This site on the glyoxalase-like domain-containing protein posed a problem of mixed chemistry. Acidic side chains lay close to aromatic rings and proline-rich loops, so a binder had to cover nonpolar surface without leaving nearby charges buried and unpaired.

Target sequence: MTADSETRYPDIEIYLAKAPVASLDKWLGTAIGAEPLAPAGKGKWRTRGRLAGGEIPVLLVERAADGFASLWFDSAETPWPDDAACARAAAMQLGSEVRCSLGGWQPGDEPDRFLRVLPDGREEEIHWPDSGH

The starting design was an 83-residue minibinder: FSERERRQIRYINYLLDDLRDRLEDFKRFLGPRLYEDRRYPRYRILLRLINFLRFFYPEGRYTFEDAIRLYEDIERSFDRFVQ

Modelled complex:
């Protein structure tokens, strides 16, 4: 019998080129039943979603690397099995570029491989950050 | 879990705790600038990989040898980006 090899990630993290709090409140409210984001310190916001599987803590960090905001879902109980599924949903709903990790989950995989999802649905693998240095 | 399996889980967790401590030192070194640093996404993915391995190794996702190899990959990636 073929074993189920699909892995649901224990957490989800995506990077948003634009992350207006009002747009995020609307999307997260619909997607995970989240309360509005509440200030949680310098450039940080927190909320909690709730779905049948349990609570989904969320952390937003404004102006992370290269000006992207990071959005972290600290639960396996999200609607998305992995970062890429979440990134695609976010890009479509928010109408802005979203990035997420693609790599490092298996031996020999490069942890700096990222997916870039554009608002029009185009996708590109990138190495991020590109240090150039 | 058998006694061997429990010892292997403890050993993997020990290695992952060491990596987590090193990532915490990096975080403390940069302080508030961590979140704006170009390496922040790499810092995040390494931390998430540690948690991923800690969660899935006891569930049998990896052989002991593969878990050690993944640990070594994480360590190597960390050494590269702090240099």
């Amino acid at each position: 019998m073929t074993a189920d090899s699909e892995t649901r990630y224990p957490d989800i993290e995506i990077y948003l080129a634009k992350a207006p709090v009002a747009s995020l409140d609307k999307w997260l409210g619909t997607a995970i039943g989240a309360e509005p984001l509440a200030p949680a310190g310098k450039g940080k916001w927190r909320t909690r979603g709730r779905l049948a599987g349990g609570e989904i803590p969320v952390l937003l960090v404004e102006r992370a690397a290269d000006g992207f905001a990071s959005l972290w879902f600290d639960s396996a109980e999200t609607p998305w099995p992995d970062d890429a599924a979440c990134a695609r949903a976010a890009a479509m709903q928010l109408g802005s570029e979203v990035r997420c990790s693609l790599g490092g989950w298996q031996p020999g995989d490069e942890p700096d491989r990222f997916l870039r999802v554009l608002p029009d649905g185009r996708e590109e693998e990138i190495h991020w950050p590109d240090s150039g240095h | 879990f058998s006694e061997r399996e429990r010892r292997q889980i403890r050993y993997i967790n020990y290695l992952l705790d060491d990596l987590r401590d090193r990532l915490e030192d990096f975080k403390r070194f940069l302080g508030p600038r961590l979140y704006e640093d170009r390496r922040y996404p790499r810092y995040r993915i390494l931390l998430r990989l540690i948690n991923f391995l800690r969660f899935f190794y006891p569930e049998g996702r990896y052989t002991f040898e593969d878990a050690i190899r993944l640990y070594e990959d994480i360590e190597r990636s960390f050494d590269r980006f702090v240099q």

All structures and outcomes here were computed, and none was confirmed by experiment. In the starting model, the binder's second helix ran across the site, its third helix lay against the target loop around P107, and its loops touched the edges. Each mutant was made from the incumbent, the best design at that point, and compared with it.

## Mutant 1: F52W

F52W matched the incumbent in predicted binding. On the second helix, tryptophan lay against the same target residues as phenylalanine had: T7, Y9, P10 and W105. The larger ring found no new partner, and the swap was set aside.

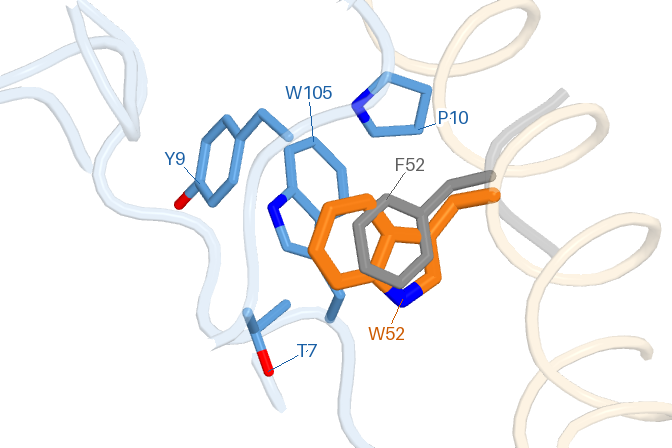
F52W beside target T7, Y9, P10 and W105, with the old side chain in gray, the new one in orange and target residues in blue. Dashes in these pictures mark polar contacts in a single prediction; the text goes by what most predictions agree on, which may be fewer bonds.

## Mutant 2: R48K

With R48K, modelled binding appeared diminished. This second-helix arginine formed salt bridges with target D11 and D83, hydrogen-bonded to the D11 backbone and rested against D11, E13 and W105. Lysine kept the polar links and the W105 contact but lost the close fit against D11 and E13. Arginine stayed, its broad, flat tip apparently supplying more than charge.

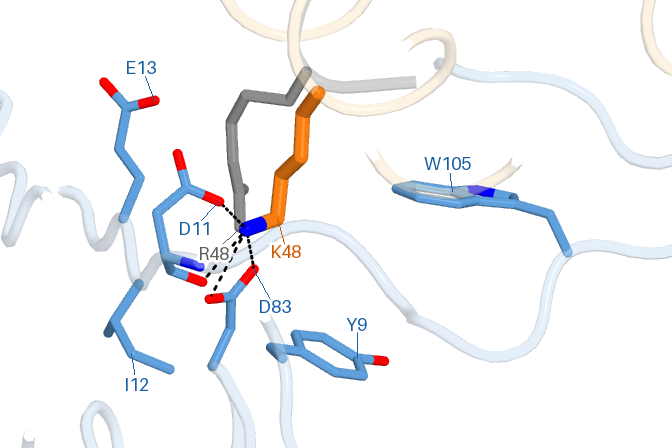
R48K among target Y9, D11, E13, D83 and W105.

## Mutant 3: R48N

The short version for R48N was much worse predicted binding. The binder could not be placed reliably, so there were no new contacts to read. Asparagine is short and neutral, and presumably could not replace the salt bridges to target D11 and D83. The swap was dropped.

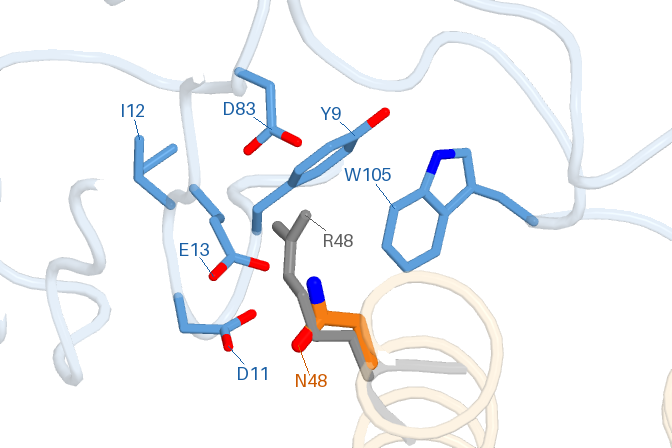
R48N laid onto the earlier design's pose, near target D11, E13, D83 and W105.

## Mutant 4: I45V

I45V outperformed the incumbent in the prediction and was carried forward. Isoleucine, on the second helix, had touched target S101, W105 and P111; valine kept P111 and met F114 instead of the others. Binder R42 also reached target F114, and binder R80 gained a salt bridge with target D112. Trimming one carbon may have let the helix settle differently.

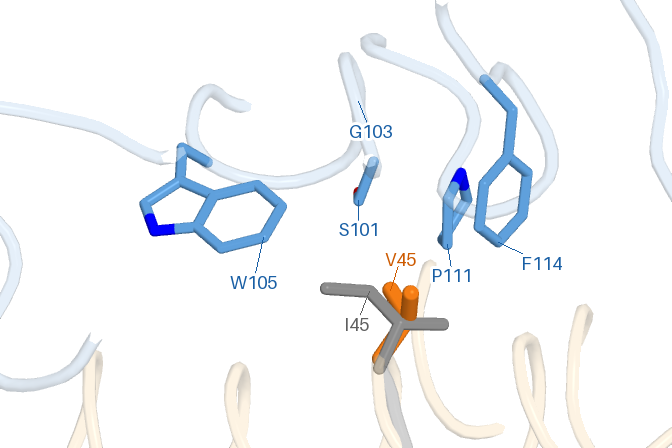
I45V with target S101, G103, W105, P111 and F114.

## Mutant 5: R48K

When R48K was added to the design carrying V45, predicted binding appeared greatly diminished. Lysine again kept the salt bridges and backbone hydrogen bond, but leaned on target Y9 where arginine had leaned on D11. Farther away, binder Y35 lost its backbone hydrogen bond to target A65, and binder R38 and Y40 lost contacts. Arginine, which was retained, may have helped position the whole helix.

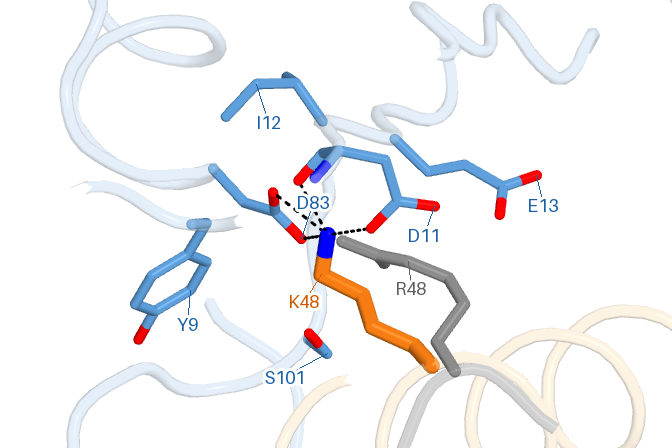
R48K with target Y9, D11, E13, D83 and S101.

## Mutant 6: R44Y

For R44Y, the forecast was far worse binding. The second-helix arginine had lain against target E13 and formed a salt bridge with it, whereas tyrosine only grazed E13 and Y15. The backbone hydrogen bond between binder Y35 and target A65 also disappeared. A neutral ring was probably a poor partner for the carboxylate, and R44 stayed.

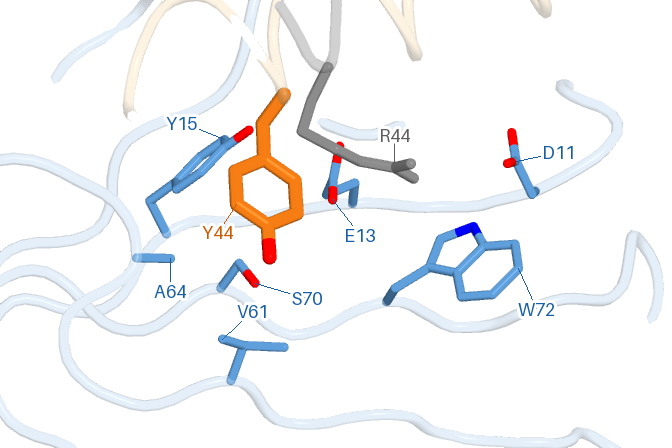
R44Y near target D11, E13, Y15 and W72.

## Mutant 7: R42K

R42K stood level with the incumbent in computed binding and was not adopted. Arginine, early in the second helix, had contacted target F114, W128 and P129. Lysine met target D112 instead, while binder R80 lost its salt bridge to that residue. This position seemed less particular about its basic side chain than position 48.

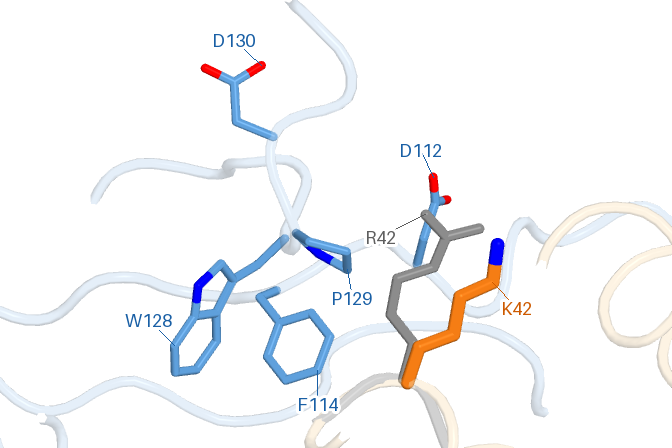
R42K beside target D112, F114, W128 and P129.

## Mutant 8: R44Y/F56K

In the presence of R44Y/F56K, modelled binding fell sharply, and no dependable arrangement of the complex emerged. The swaps removed both the arginine paired with target E13 and a second-helix phenylalanine resting on target P10. Because R44Y had already been very costly alone, the effect of F56K remained unclear. Neither was kept.

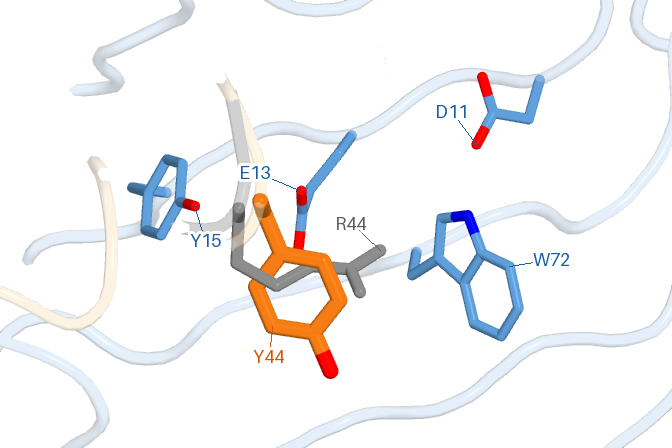
The R44Y swap with target D11, E13, Y15 and W72.

## Mutant 9: P41L

The short version for P41L was better predicted binding, and it joined the incumbent. Near the start of the second helix, leucine touched the same target residues as proline: Y15, A65, F114 and W128. Binder F55 gained target P10 and binder Y40 moved from target Y15 to V61, while binder Y35 and R38 lost interactions. These exchanges did not clearly explain the gain, though leucine may have filled the aromatic patch more snugly.

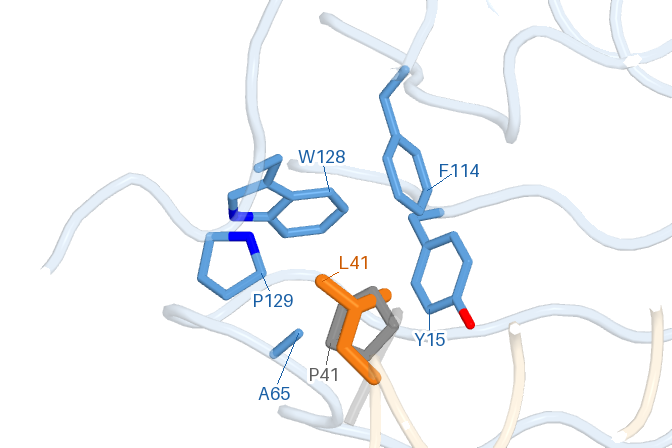
P41L among target Y15, A65, F114, W128 and P129.

## Mutant 10: L49W

L49W was predicted to match the incumbent. Leucine, midway along the second helix, had touched target W105, and tryptophan extended that reach to D109, E110 and P111. The wider footprint brought no clear benefit, perhaps because covering acidic residues with a ring offset the added packing. Leucine remained.

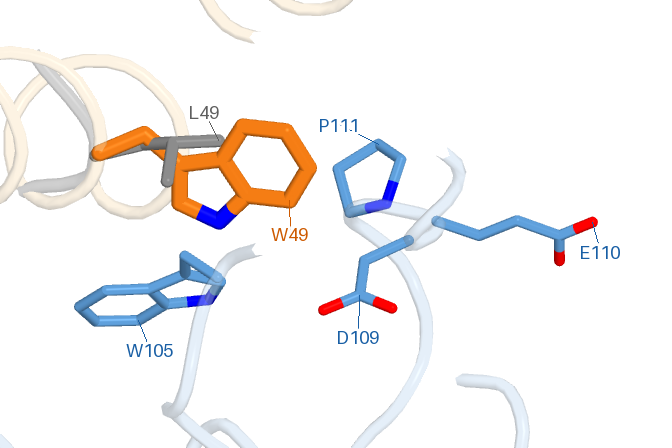
L49W against target W105, D109, E110 and P111.

## Mutant 11: F52E

With F52E, computed binding appeared weaker, and the swap was discarded. Glutamate made a hydrogen bond to the backbone of target G104 but gave up phenylalanine's contacts with Y9 and W105. Taken with the earlier tolerance of tryptophan, this suggested that an aromatic face was worth more here than the added polar bond.

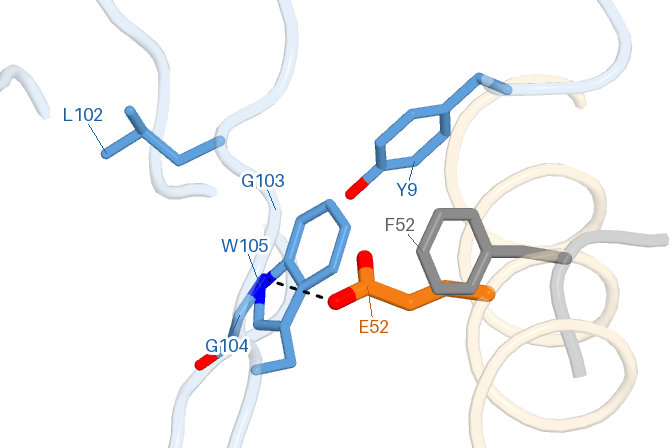
F52E near target Y9, G103, G104 and W105.

## Mutant 12: L41V/R61S

For L41V/R61S, the expectation was little change in binding, and the incumbent stood. Valine held on to target Y15, F114 and W128, exchanged A65 for A64 and added P129. Binder R61, in a loop, had only brushed target T7, and serine found no consistent partner. Position 41 seemed to accept either branched hydrophobic residue, although the paired swaps could have masked each other.

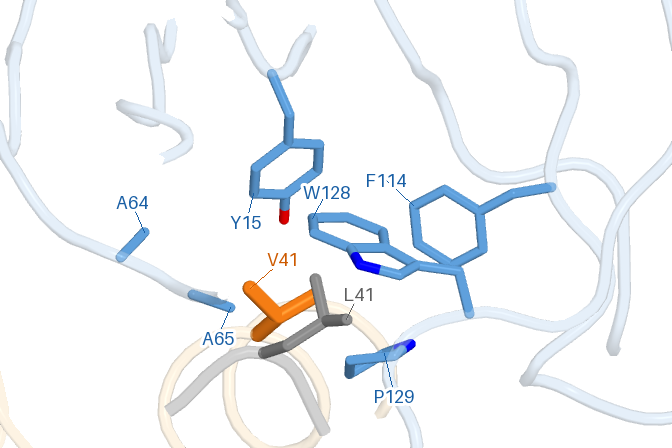
L41V among target Y15, A64, A65, F114, W128 and P129.

## Mutant 13: R38N/R80I

R38N/R80I outperformed the incumbent in modelled binding, and both swaps were carried forward. In the loop before the second helix, R38 had scarcely reached target H133. Asparagine nestled against target A65 and P129 and hydrogen-bonded to both the backbone and side chain of target D66. Binder Y35 also gained a hydrogen bond to target K44.

On the third helix, R80 had only skimmed target E110, and isoleucine made no lasting contact. The new hydrogen bonds offered a plausible explanation, but neither swap was tested alone, so the credit belonged to the pair.

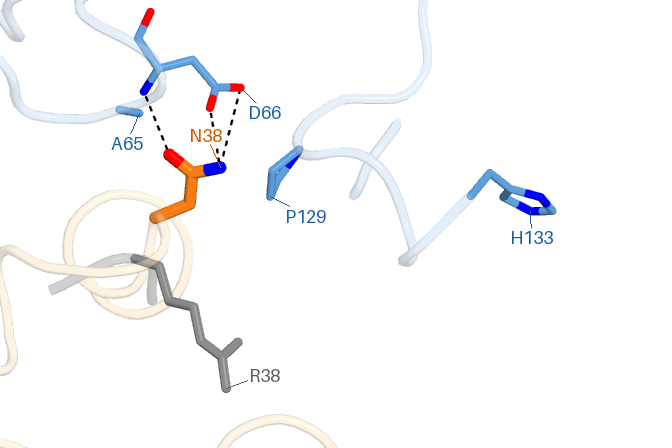
R38N with target A65, D66, P129 and H133.

## Mutant 14: N51R

In the presence of N51R, predicted binding appeared severely reduced. The second-helix asparagine had no regular target partner, and the mutant gave no trustworthy bound structure, so contacts could not explain the loss. A long, charged side chain might have crowded the interface or disturbed the binder itself. N51 stayed.

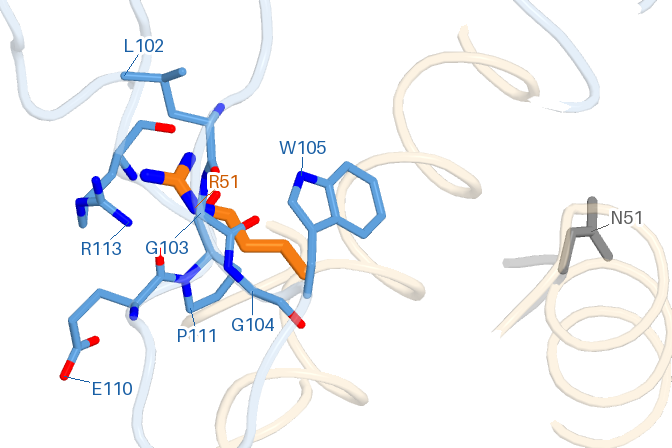
N51R laid onto the earlier design's pose, near target L102, G103, G104, W105 and P111.

## Mutant 15: S77D

The short version for S77D was no expected change in binding. On the third helix, aspartate made fuller contact with target P111 than serine had. Binder V45 also regained P111, while binder Y35 stopped resting against target K44. These shifts may have balanced out, and the swap was left behind.

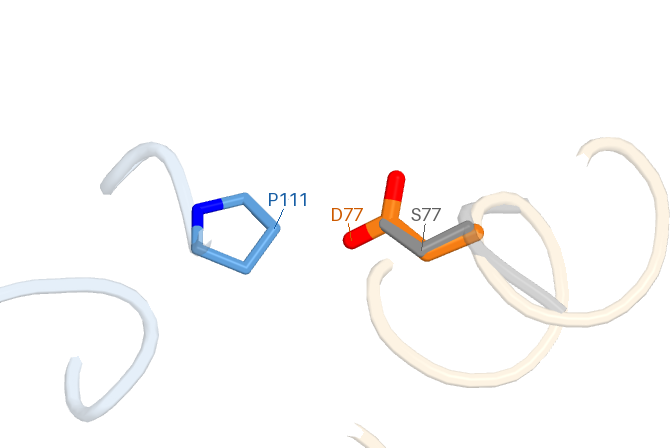
S77D beside target P111.

## Mutant 16: D66E

The binder swap D66E tied with the incumbent in the prediction and was not taken up. Both acidic side chains lay against target P107 from the third helix, and the extra length brought no new interaction.

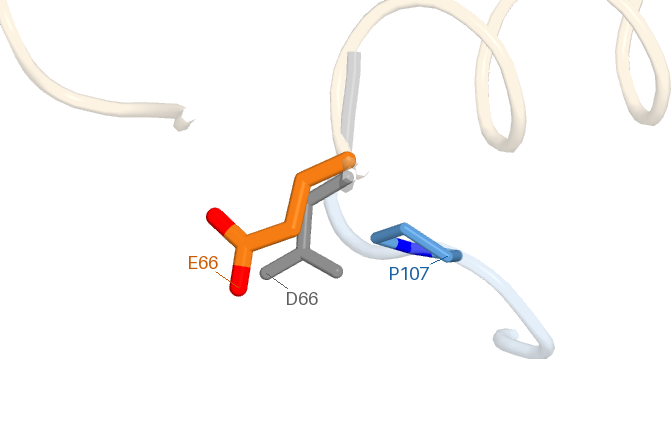
Binder D66E beside target P107.

## The resulting design

The best design overall was mutant 13, which carried R38N/P41L/I45V/R80I relative to the start. It was predicted to bind far better than the starting design, and its interface was modelled with confidence.

Final sequence: FSERERRQIRYINYLLDDLRDRLEDFKRFLGPRLYEDNRYLRYRVLLRLINFLRFFYPEGRYTFEDAIRLYEDIERSFDIFVQ

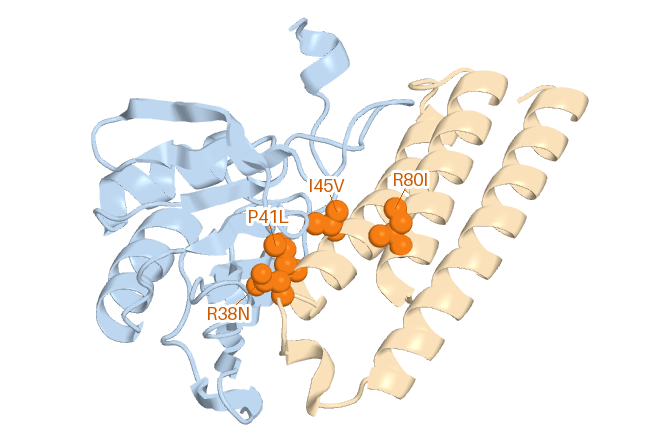
The whole final complex, with the target in pale blue, the binder in pale orange and side chains that differ from the start as orange spheres.

## What the predictions favored

The binder's second helix carried most of the interface. Against the target's acids, the predictions favored arginine at binder position 48, bridging target D11 and D83, and at position 44, paired with target E13. Against the nonpolar surface, they favored fit over bulk: leucine or perhaps valine at 41 beside target Y15, F114 and W128, valine over isoleucine at 45, and an aromatic ring at 52 beside target Y9, P10 and W105. Leucine sufficed at 49, and binder F55 and F56 extended the cover over target P10.

At the edges, the favored design had a short polar residue, N38, hydrogen-bonded to target D66, though its benefit was seen only together with I80. Binder Y35, Y62 and D73 supplied hydrogen bonds to target K44 and the backbones of W105 and G108, respectively, but were never varied. Binder positions 42, 66 and 77 tolerated the modest swaps tried.

The predictions argued against lysine or asparagine at 48, tyrosine at 44, glutamate at 52 and arginine at 51. Keeping a charge did not ensure that modelled binding held, and touching more of the target did not ensure that it improved.